The target is a bacterial TIGR02757 family protein.

Target sequence: MIKKLLDEQSGIKNTIDNLYSHPDPLQVVYDNINSKDIEFIALICALFAYGNAGAIVKFLKKLDFTLLNKSDEEIRQINHKYRFQNERDVAEIFISLKRFKEKSSIKDFSHKIYKTSKNNKILEVIQALIAEIYSLNDYRSDGYEFFFSKVNNTSAYKRYCMYYRWMVRNDNLDLGLFNEISPADLLMPLDTHTHKMGLMLGLIKRKQADQKCMLELSKALKNFCNEDPLKYDFALYRISQTNDENSLQELIKNARN

Starting binder sequence: SEEEREEQIVNIADLVMIQLTRNPGLTEEELKEKAREFMKKEYGIDASEETVDEVISEVFDML

Backbone model:
């Protein structure tokens, strides 16, 4: 049974020990767990979470998160870039999040929208968060626009979905800092790994990795665990990350028997 | 070298991603053509279909 496989694998993999066994941006969040700015640090870590996981972690470890408490001029001295996001793009997202922090916590902002939302609650929270951060800075560039998932208006918002998984779910992996949002309402961060696993396990049929596909996968996992569908996210990612194609096929074959 | 080839693929994927950001309506085939053009412009390489496919795969990994 596929559910049995996923329950077993999430039980094994949803741990801090497994988190540190291979590169993952959540490691950098845990490195900063005692910071009073943890919810903003976690969002920065999520927003750069594209491309190779090792490269992501290496880049994030170079960042000085105390800059969230410094002047704009000090922040603009950041001399680190990642992929097509240049040093100025990196500085300006720090500045935007500093300005957000001066107005509200992300926790309180998110809860306010969540409690009044009627449909796809976490999607409305994500869209509102994006709009608010975008409004706080008039800086524009190709790299800066990428922070806001504006590449495709049918976006699955994978980096933001991952952020809310980290902040909302509470177990030996996820942080549980946003305790006023139910894990039942979370949406899957649809990336290459979870999309591949969803297709291979028969949880989804849609070949386009868009918002509709993300909703299909999220619904399939709710059928396995209505109260906490994202308990399976990290395990799906880790299985795909750590197994070659033959090993994945064998794992799935054994689970169906 | 294989390391140099992988770096080229990532760099071209970033250039293609910028084009997709500016024009979200670009098709997969148009993105492939952008990849070929950038590979030629930046490295002087006439990219194989395999290399173009790897660039496009990297672009989709970022979405």
């Amino acid at each position: 049974m596929i559910k049995k496989l996923l329950d077993e694998q999430s039980g094994i993999k949803n741990t801090i020990d497994n988190l540190y066994s291979h590169p993952d941006p959540l490691q950098v969040v845990y490195d900063n767990i005692n910071s009073k700015d943890i919810e903003f640090i976690a969002l920065i870590c999520a927003l750069f979470a594209y491309g190779n996981a090792g490269a992501i972690v290496k880049f994030l470890k170079k960042l000085d998160f105390t800059l969230l408490n410094k002047s704009d001029e000090e922040i603009r001295q950041i001399n680190h870039k990642y992929r097509f996001q240049n040093e100025r793009d990196v500085a300006e997202i720090f500045i935007s999040l500093k300005r957000f922090k001066e107005k509200s916590s992300i926790k309180d902002f998110s809860h306010k929208i969540y409690k009044t939302s009627k449909n796809n609650k976490i999607l409305e929270v994500i869209q509102a968060l994006i709009a608010e951060i975008y409004s706080l800075n008039d800086y524009r560039s190709d790299g800066y626009e990428f922070f806001f998932s504006k590449v495709n208006n049918t976006s699955a918002y994978k980096r933001y979905c991952m952020y809310y998984r980290w902040m909302v779910r509470n177990d030996n992996l996820d942080l549980g800092l946003f305790n006023e949002i139910s894990p039942a309402d979370l949406l899957m961060p649809l990336d290459t790994h979870t999309h591949k696993m969803g297709l291979m396990l028969g949880l989804i049929k849609r070949k386009q990795a868009d918002q509709k596909c993300m909703l299909e996968l999220s619904k399939a996992l709710k059928n396995f665990c209505n109260e906490d569908p994202l308990k399976y996210d990290f395990a799906l990612y880790r299985i795909s990350q750590t197994n070659d194609e033959n090993s994945l096929q064998e794992l799935i074959k054994n689970a169906r028997n | 070298s294989e390391e140099e080839r992988e770096e080229q693929i990532v760099n071209i994927a970033d250039l293609v991603m910028i084009q997709l950001t500016r024009n979200p309506g670009l098709t997969e085939e148009e993105l492939k053509e952008k990849a070929r053009e950038f590979m030629k412009k930046e490295y002087g390489i006439d990219a194989s279909e395999e290399t173009v496919d790897e660039v496009i795969s990297e672009v989709f990994d970022m979405l």

Every structure and binding outcome here is a computed prediction, with no affinity measurement behind it.

## Step 1: positions 17, 20 and 58

With p.Met17Phe, p.Leu20Met and p.Glu58Lys, the binder underperforms the starting design, our first reference, by a wide margin in silico. In the reference, Met17 and Leu20 on the binder's first helix rest against the target's Phe84/Phe146 pair and Val151, respectively. Glu58, on the third helix, forms a salt bridge with the target's Arg83. The variant cannot be placed reliably, so its contacts are unknown. A lysine facing Arg83 could turn attraction into repulsion, though the other edits may also contribute.

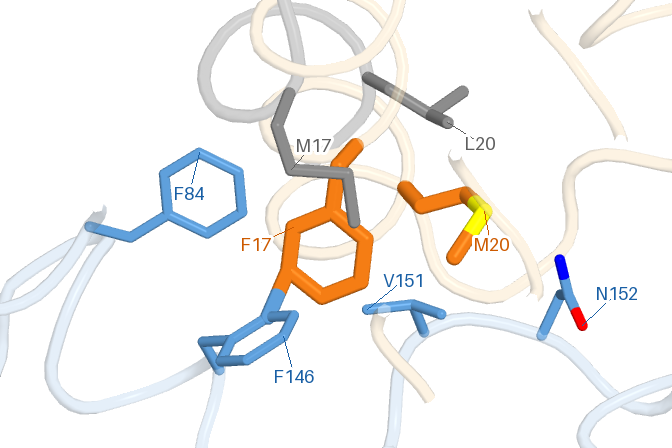
Binder edits p.Met17Phe and p.Leu20Met near target Phe84, Phe146 and Val151, with old side chains gray, new ones orange and target residues blue. Here and below, any dashes link polar atoms that lie close in one sampled model; the description keeps to bonds found in a majority of the models.

## Step 2: position 22

The single edit p.Arg22Ala is predicted to impair binding. Arg22, on the first helix, pairs with the target's Asp142 in the reference. Alanine has neither the charge nor the reach to do this, and no dependable bound structure emerges. Losing that salt bridge is the likely cost.

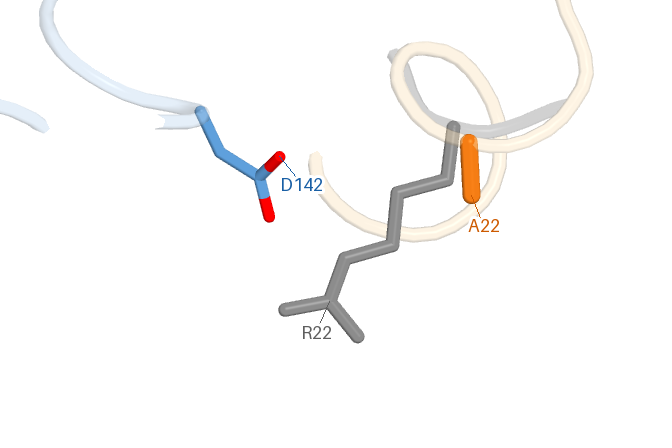
Binder edit p.Arg22Ala beside target Asp142.

## Step 3: positions 10, 18 and 20

Predicted affinity decreases with p.Val10Gln, p.Ile18Lys and p.Leu20Phe. All three sit on the first helix, where Val10 touches the target's Arg83, Ile18 lies against Phe84 and Asp142, and Leu20 meets Val151. The variant's placement is uncertain. Two nonpolar side chains become polar and a third grows bulkier, so poorer packing is plausible, but the effects cannot be separated.

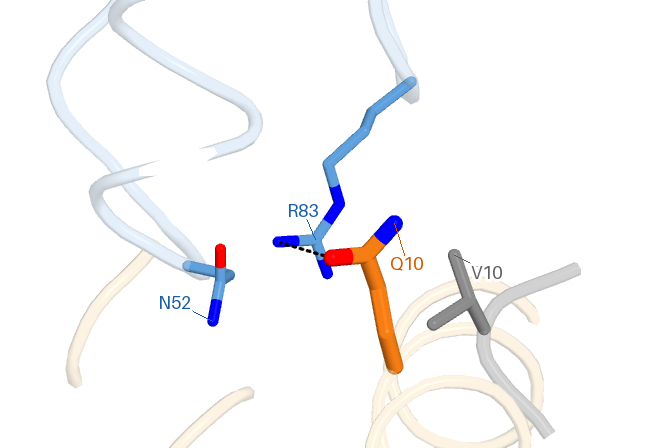
Binder edit p.Val10Gln with target Asn52 and Arg83.

## Step 4: positions 17, 40 and 58

Combining p.Met17Gln, p.Lys40Arg and p.Glu58Asp gives what is expected to be a much weaker binder. Lys40, on the second helix, has no lasting contact with the target. Glutamine puts a polar amide where Met17 meets the target's phenylalanines, while aspartate keeps the charge of Glu58 but shortens its reach toward Arg83. Either could matter, and there is no trustworthy pose to tell them apart.

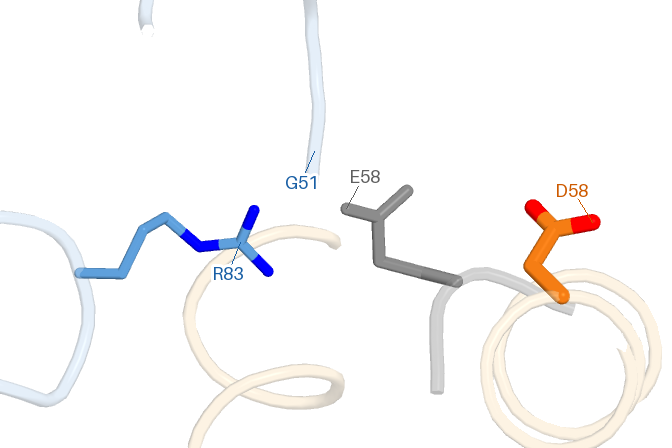
Binder edit p.Glu58Asp near target Gly51 and Arg83, with the variant overlaid on the reference pose.

## Step 5: positions 10, 58 and 63

The edits p.Val10Leu, p.Glu58Leu and p.Leu63Met are predicted to impair binding severely. In the reference, Val10 and Glu58 both engage the target's Arg83, and the binder's terminal Leu63 leans on Val151. The variant finds no well-defined position. The changes at 10 and 63 keep a nonpolar side chain, whereas leucine at 58 cannot form a salt bridge, making it the main suspect.

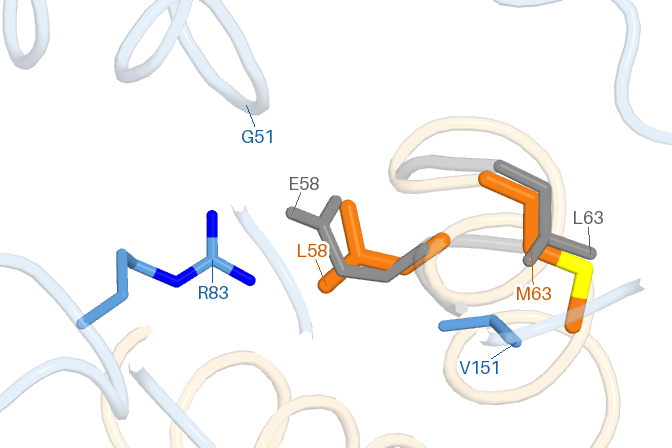
Binder edits p.Leu63Met and p.Glu58Leu, superposed on the reference pose, with target Gly51, Arg83 and Val151.

## Step 6: position 62

On its own, p.Met62Phe sharply decreases predicted affinity. Met62, near the end of the third helix, nestles among the target's Tyr50, Phe84 and Phe146. Another aromatic might seem a natural partner for these rings, yet the variant has no convincing binding mode. The site probably suits a flexible, unbranched nonpolar chain that can adapt to gaps a rigid ring cannot fit.

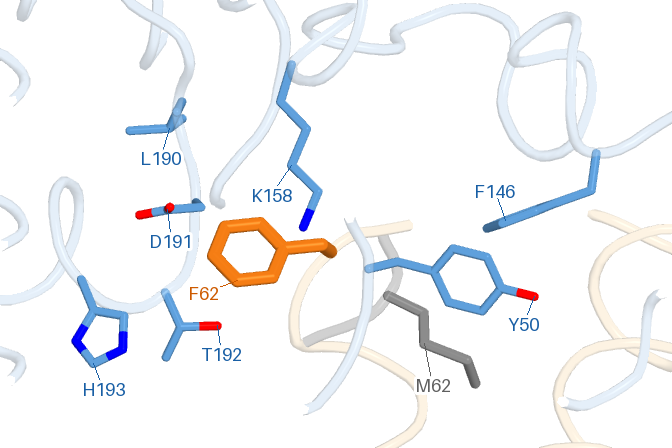
Binder edit p.Met62Phe, overlaid on the reference pose, among target residues including Tyr50, Phe146, Lys158 and Thr192.

## Step 7: positions 14, 18 and 58

A variant carrying p.Asp14Pro, p.Ile18Ser and p.Glu58Lys heavily underperforms in silico. In the reference, Asp14 lies against the target's Arg83 and Phe84, forming a salt bridge with the former and a hydrogen bond with the backbone of the latter. These edits remove both acidic partners of Arg83, shrink the side chain at 18 and put a proline inside the first helix. Any of these could explain why the complex is no longer modelled with confidence.

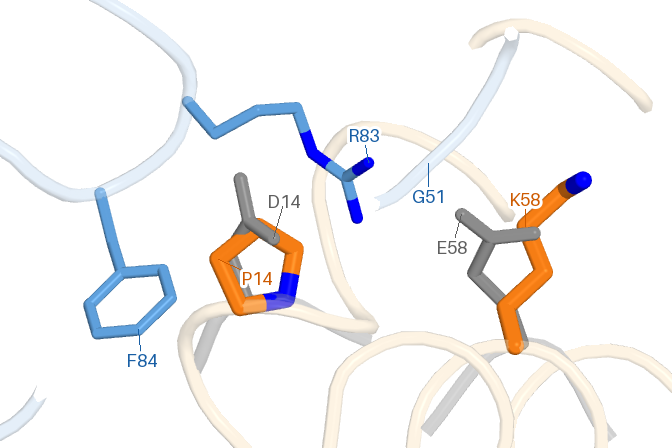
Binder edits p.Asp14Pro and p.Glu58Lys, laid onto the reference pose, near target Gly51, Arg83 and Phe84.

## Step 8: positions 10, 14 and 18

Together, p.Val10Gln, p.Asp14Gln and p.Ile18Phe lower predicted affinity substantially. These positions form a stripe along the first helix that faces the target's Arg83, Phe84 and Asp142. Glutamine at 14 can hydrogen-bond but offers Arg83 no charge, and phenylalanine at 18 may crowd Phe84. Both explanations are tentative, since the variant's pose is unresolved.

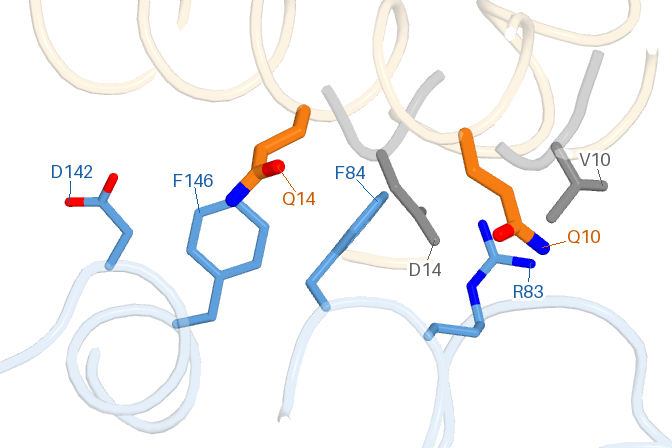
Binder edits p.Asp14Gln and p.Val10Gln with target Arg83, Phe84, Asp142 and Phe146.

## Step 9: positions 10, 22 and 58

After p.Val10Leu, p.Arg22Ile and p.Glu58Asp, the design is expected to be a far weaker binder. Isoleucine cannot replace the salt bridge from Arg22 to the target's Asp142, consistent with step 2. The other edits alter the lengths of two side chains that meet Arg83. No reliable complex is obtained, and disturbing both charged sites at once may be why.

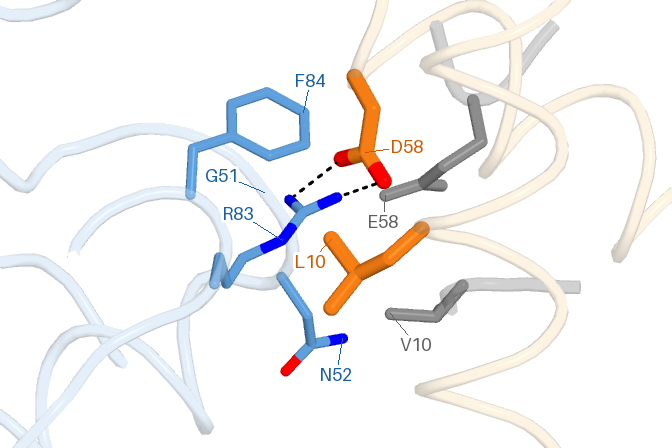
Binder edits p.Glu58Asp and p.Val10Leu near target Gly51, Asn52, Arg83 and Phe84.

## Step 10: positions 11 and 47

The pair p.Asn11His and p.Ala47Pro outperforms the reference in silico. Position 11 is on the first helix and position 47 is in a loop, and neither touches the target consistently before or after the change. Contacts therefore do not explain the gain. Proline might stiffen the loop, but neither edit is tested alone. Both carry forward in the new reference.

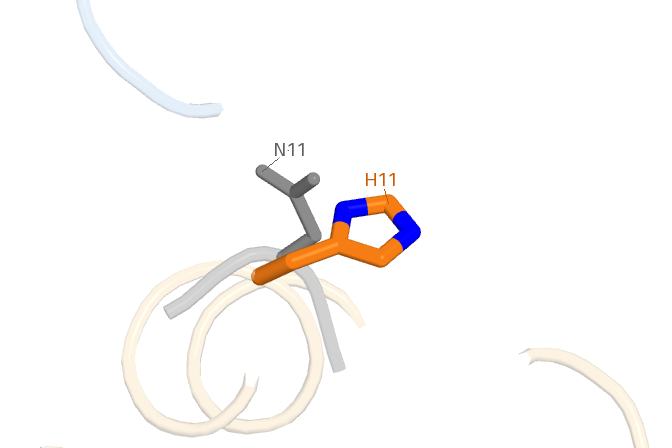
Binder edit p.Asn11His, with no target residue near enough to draw.

## Step 11: position 21

Predicted affinity increases with p.Thr21Ile. On the first helix, Thr21 only grazes the target's Asp142, Glu145 and Val151, whereas Ile21 settles against Phe84, Asp142, Glu145 and Phe146. Isoleucine keeps threonine's branched shape while trading its hydroxyl for a larger nonpolar group, which apparently fills spare room beside the aromatic rings. This variant becomes the reference.

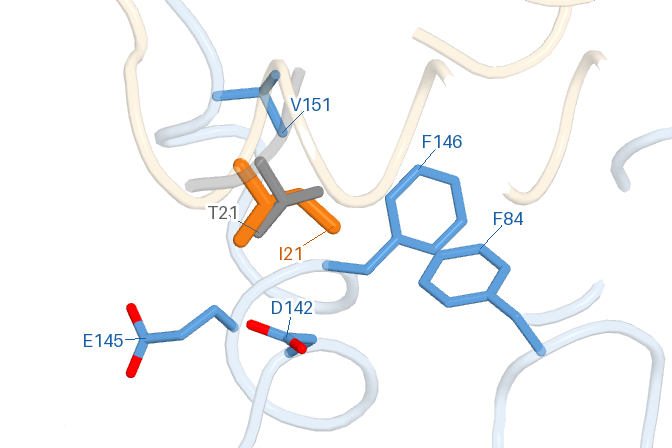
Binder edit p.Thr21Ile among target Phe84, Asp142, Glu145, Phe146 and Val151.

## Step 12: positions 22 and 24

Introducing p.Arg22Val and p.Pro24Val is predicted to impair binding greatly. In the reference, Arg22 both lies against the target's Asp142 and pairs with its charge, while Pro24, in the loop after the first helix, touches Val151. The variant's position on the target is unclear. Valine at 22 rules out the salt bridge, and removing the proline may also loosen the loop.

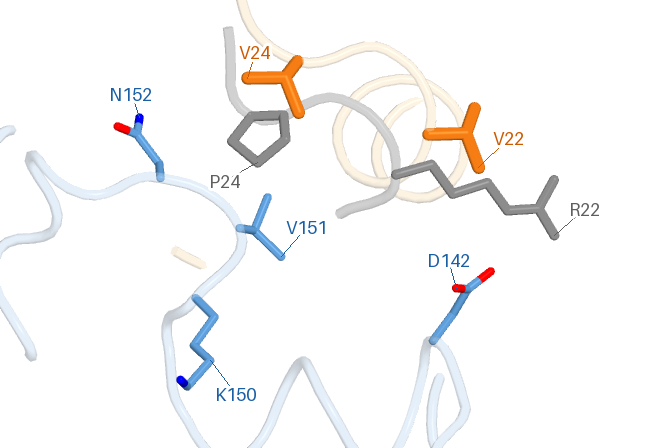
Binder edits p.Pro24Val and p.Arg22Val with target Asp142, Lys150, Val151 and Asn152.

## Step 13: positions 10, 24 and 62

With p.Val10Tyr, p.Pro24Leu and p.Met62Glu, predicted affinity falls steeply. Larger side chains replace those touching the target's Arg83 and Val151, and a carboxylate replaces the methionine among Tyr50, Phe84 and Phe146. Burying a charge in that aromatic site would probably be costly. With three edits and no credible pose, however, the cause remains open.

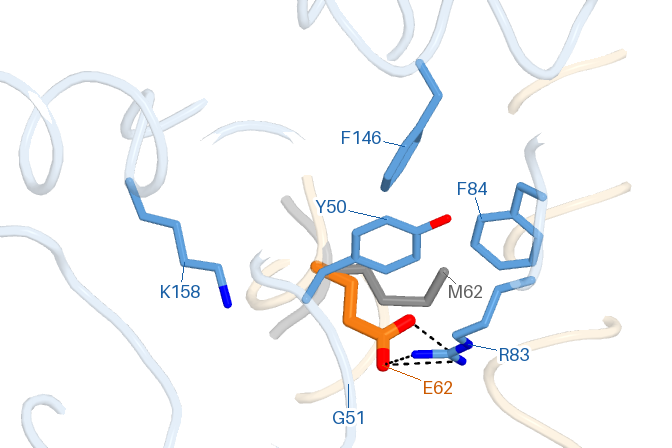
Binder edit p.Met62Glu amid target residues including Tyr50, Phe84, Phe146 and Lys158.

## Step 14: positions 21 and 57

The edits p.Ile21Glu and p.Ser57Asn yield a design expected to be a much weaker binder. Ser57, on the third helix, only brushes the target's Thr192, while Ile21 is well packed. Glutamate at 21 would give up nonpolar contact and bring negative charge close to the target's Asp142 and Glu145. That seems the likelier cause, although the variant cannot be positioned with any certainty.

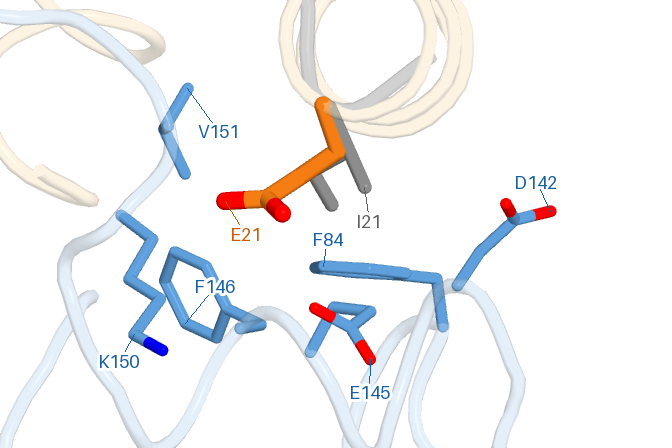
Binder edit p.Ile21Glu, superposed on the reference pose, near target Phe84, Asp142, Glu145 and Phe146.

## Step 15: position 21

Tested alone, p.Ile21His underperforms the reference in silico. His21 still meets the target's Phe146 but lacks the packing that isoleucine makes with Phe84, Asp142 and Glu145. A flat, polar ring seems to fill this space less well. Taken with threonine and glutamate, the result suggests that this position favors an aliphatic side chain, despite the acids nearby.

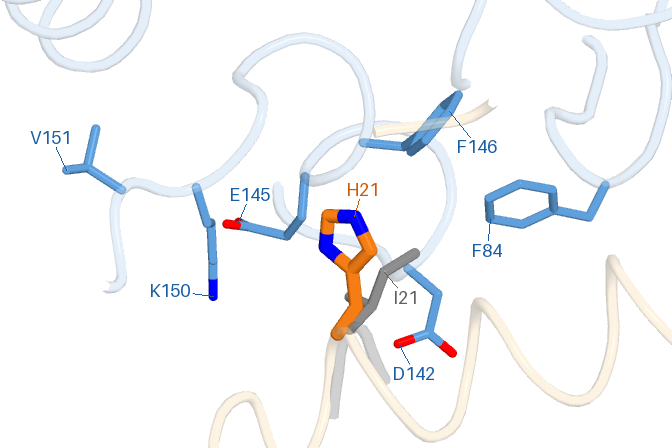
Binder edit p.Ile21His with target residues including Phe84, Asp142, Glu145 and Phe146.

## Step 16: positions 58, 61 and 62

Three edits on the third helix, p.Glu58Arg, p.Asp61Gln and p.Met62Thr, cause a large decrease in predicted affinity. Arg58 loses the salt bridge to the target's Arg83 and only skims Thr192. Thr62 keeps contact with Tyr50 and Phe146 but no longer reaches Phe84.

In the reference, Asp61 forms a salt bridge and a backbone hydrogen bond with the target's Lys158, and bonds to both the side chain and backbone of Thr192, though it sits near the like-charged Asp191. Gln61 avoids that repulsion, lies against Asp191, Thr192 and Ala209, and keeps a hydrogen bond to Thr192. It loses the links to Lys158 and the Thr192 backbone.

The binder also shifts, pulling Val10 off Arg83 and Ile21 off Asp142. The third helix thus appears to help seat the first.

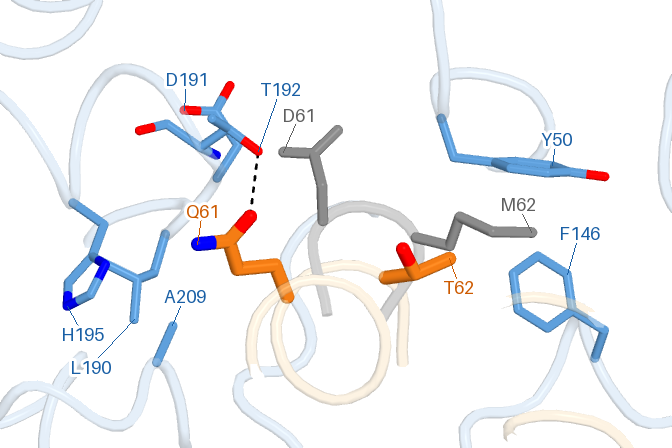
Binder edits p.Asp61Gln and p.Met62Thr near target Tyr50, Phe146, Asp191, Thr192 and Ala209.

## Step 17: positions 6, 34 and 60

The combination of p.Glu6Gln, p.Lys34Tyr and p.Phe60Leu is predicted to improve binding. One edit falls on each helix, and none of the old or new side chains makes sustained contact with the target. The interface offers no explanation, though an effect on the binder's own fold is possible. All three edits enter the reference, with no way to credit them individually.

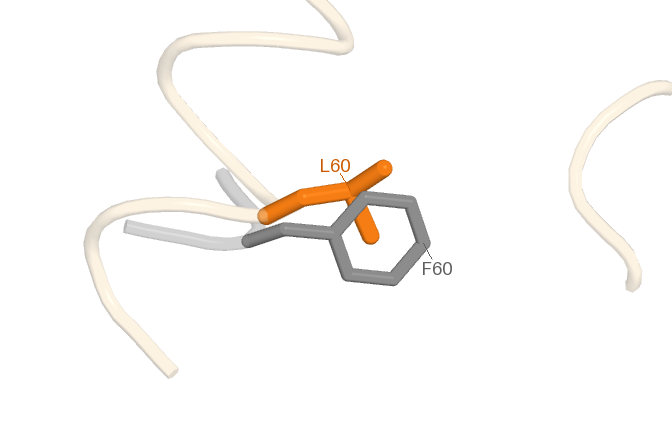
Binder edit p.Phe60Leu, with no target residue close enough to be shown.

## Step 18: positions 14 and 20

Pairing p.Asp14Ser with p.Leu20Trp makes the design underperform markedly in silico. Serine cannot supply the salt bridge from Asp14 to the target's Arg83 and offers less surface to Phe84. Tryptophan is much bulkier than the leucine that rests on Val151. The variant has no dependable pose, and either lost charge pairing or crowding could be responsible.

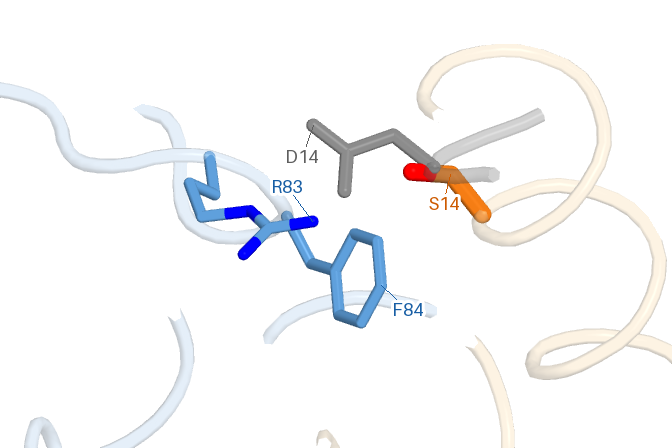
Binder edit p.Asp14Ser beside target Arg83 and Phe84.

## The resulting design

The best design is the reference from step 17, which carries p.Glu6Gln, p.Asn11His, p.Thr21Ile, p.Lys34Tyr, p.Ala47Pro and p.Phe60Leu. It is expected to be a much stronger binder than the starting design, and its interface is modelled with confidence.

Final binder sequence: SEEERQEQIVHIADLVMIQLIRNPGLTEEELKEYAREFMKKEYGIDPSEETVDEVISEVLDML

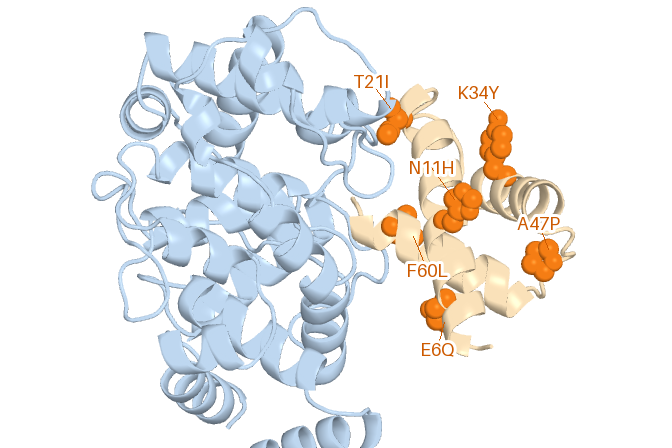
The final complex, with the target pale blue, the binder pale orange and side chains that differ from the start shown as orange spheres.

## What this target wants

The predictions favor a nonpolar core against the target's Tyr50, Phe84, Phe146 and Val151. The clearest preferences are an aliphatic isoleucine at binder position 21 and a flexible methionine at 62. Met17 and Ile18 add to this core, while Leu20, Pro24 and Leu63 gather around Val151.

Around the core, they favor complementary charges: binder Arg22 against target Asp142, and binder Asp14 and Glu58, with Val10 alongside, against Arg83. Binder Asp61 holds the third helix through hydrogen bonds with Lys158 and Thr192. Only positions 21, 22 and 62 are tested singly, so the other preferences rest on modelled contacts and combined edits.

The predictions argue against removing those charges, shortening Glu58, putting polar groups in the core or forcing larger aromatic side chains into sites already filled. They favor keeping the established contacts, adding nonpolar packing where a residue only grazes the target, and exploring positions outside the interface, where some edits help for reasons the contacts do not reveal.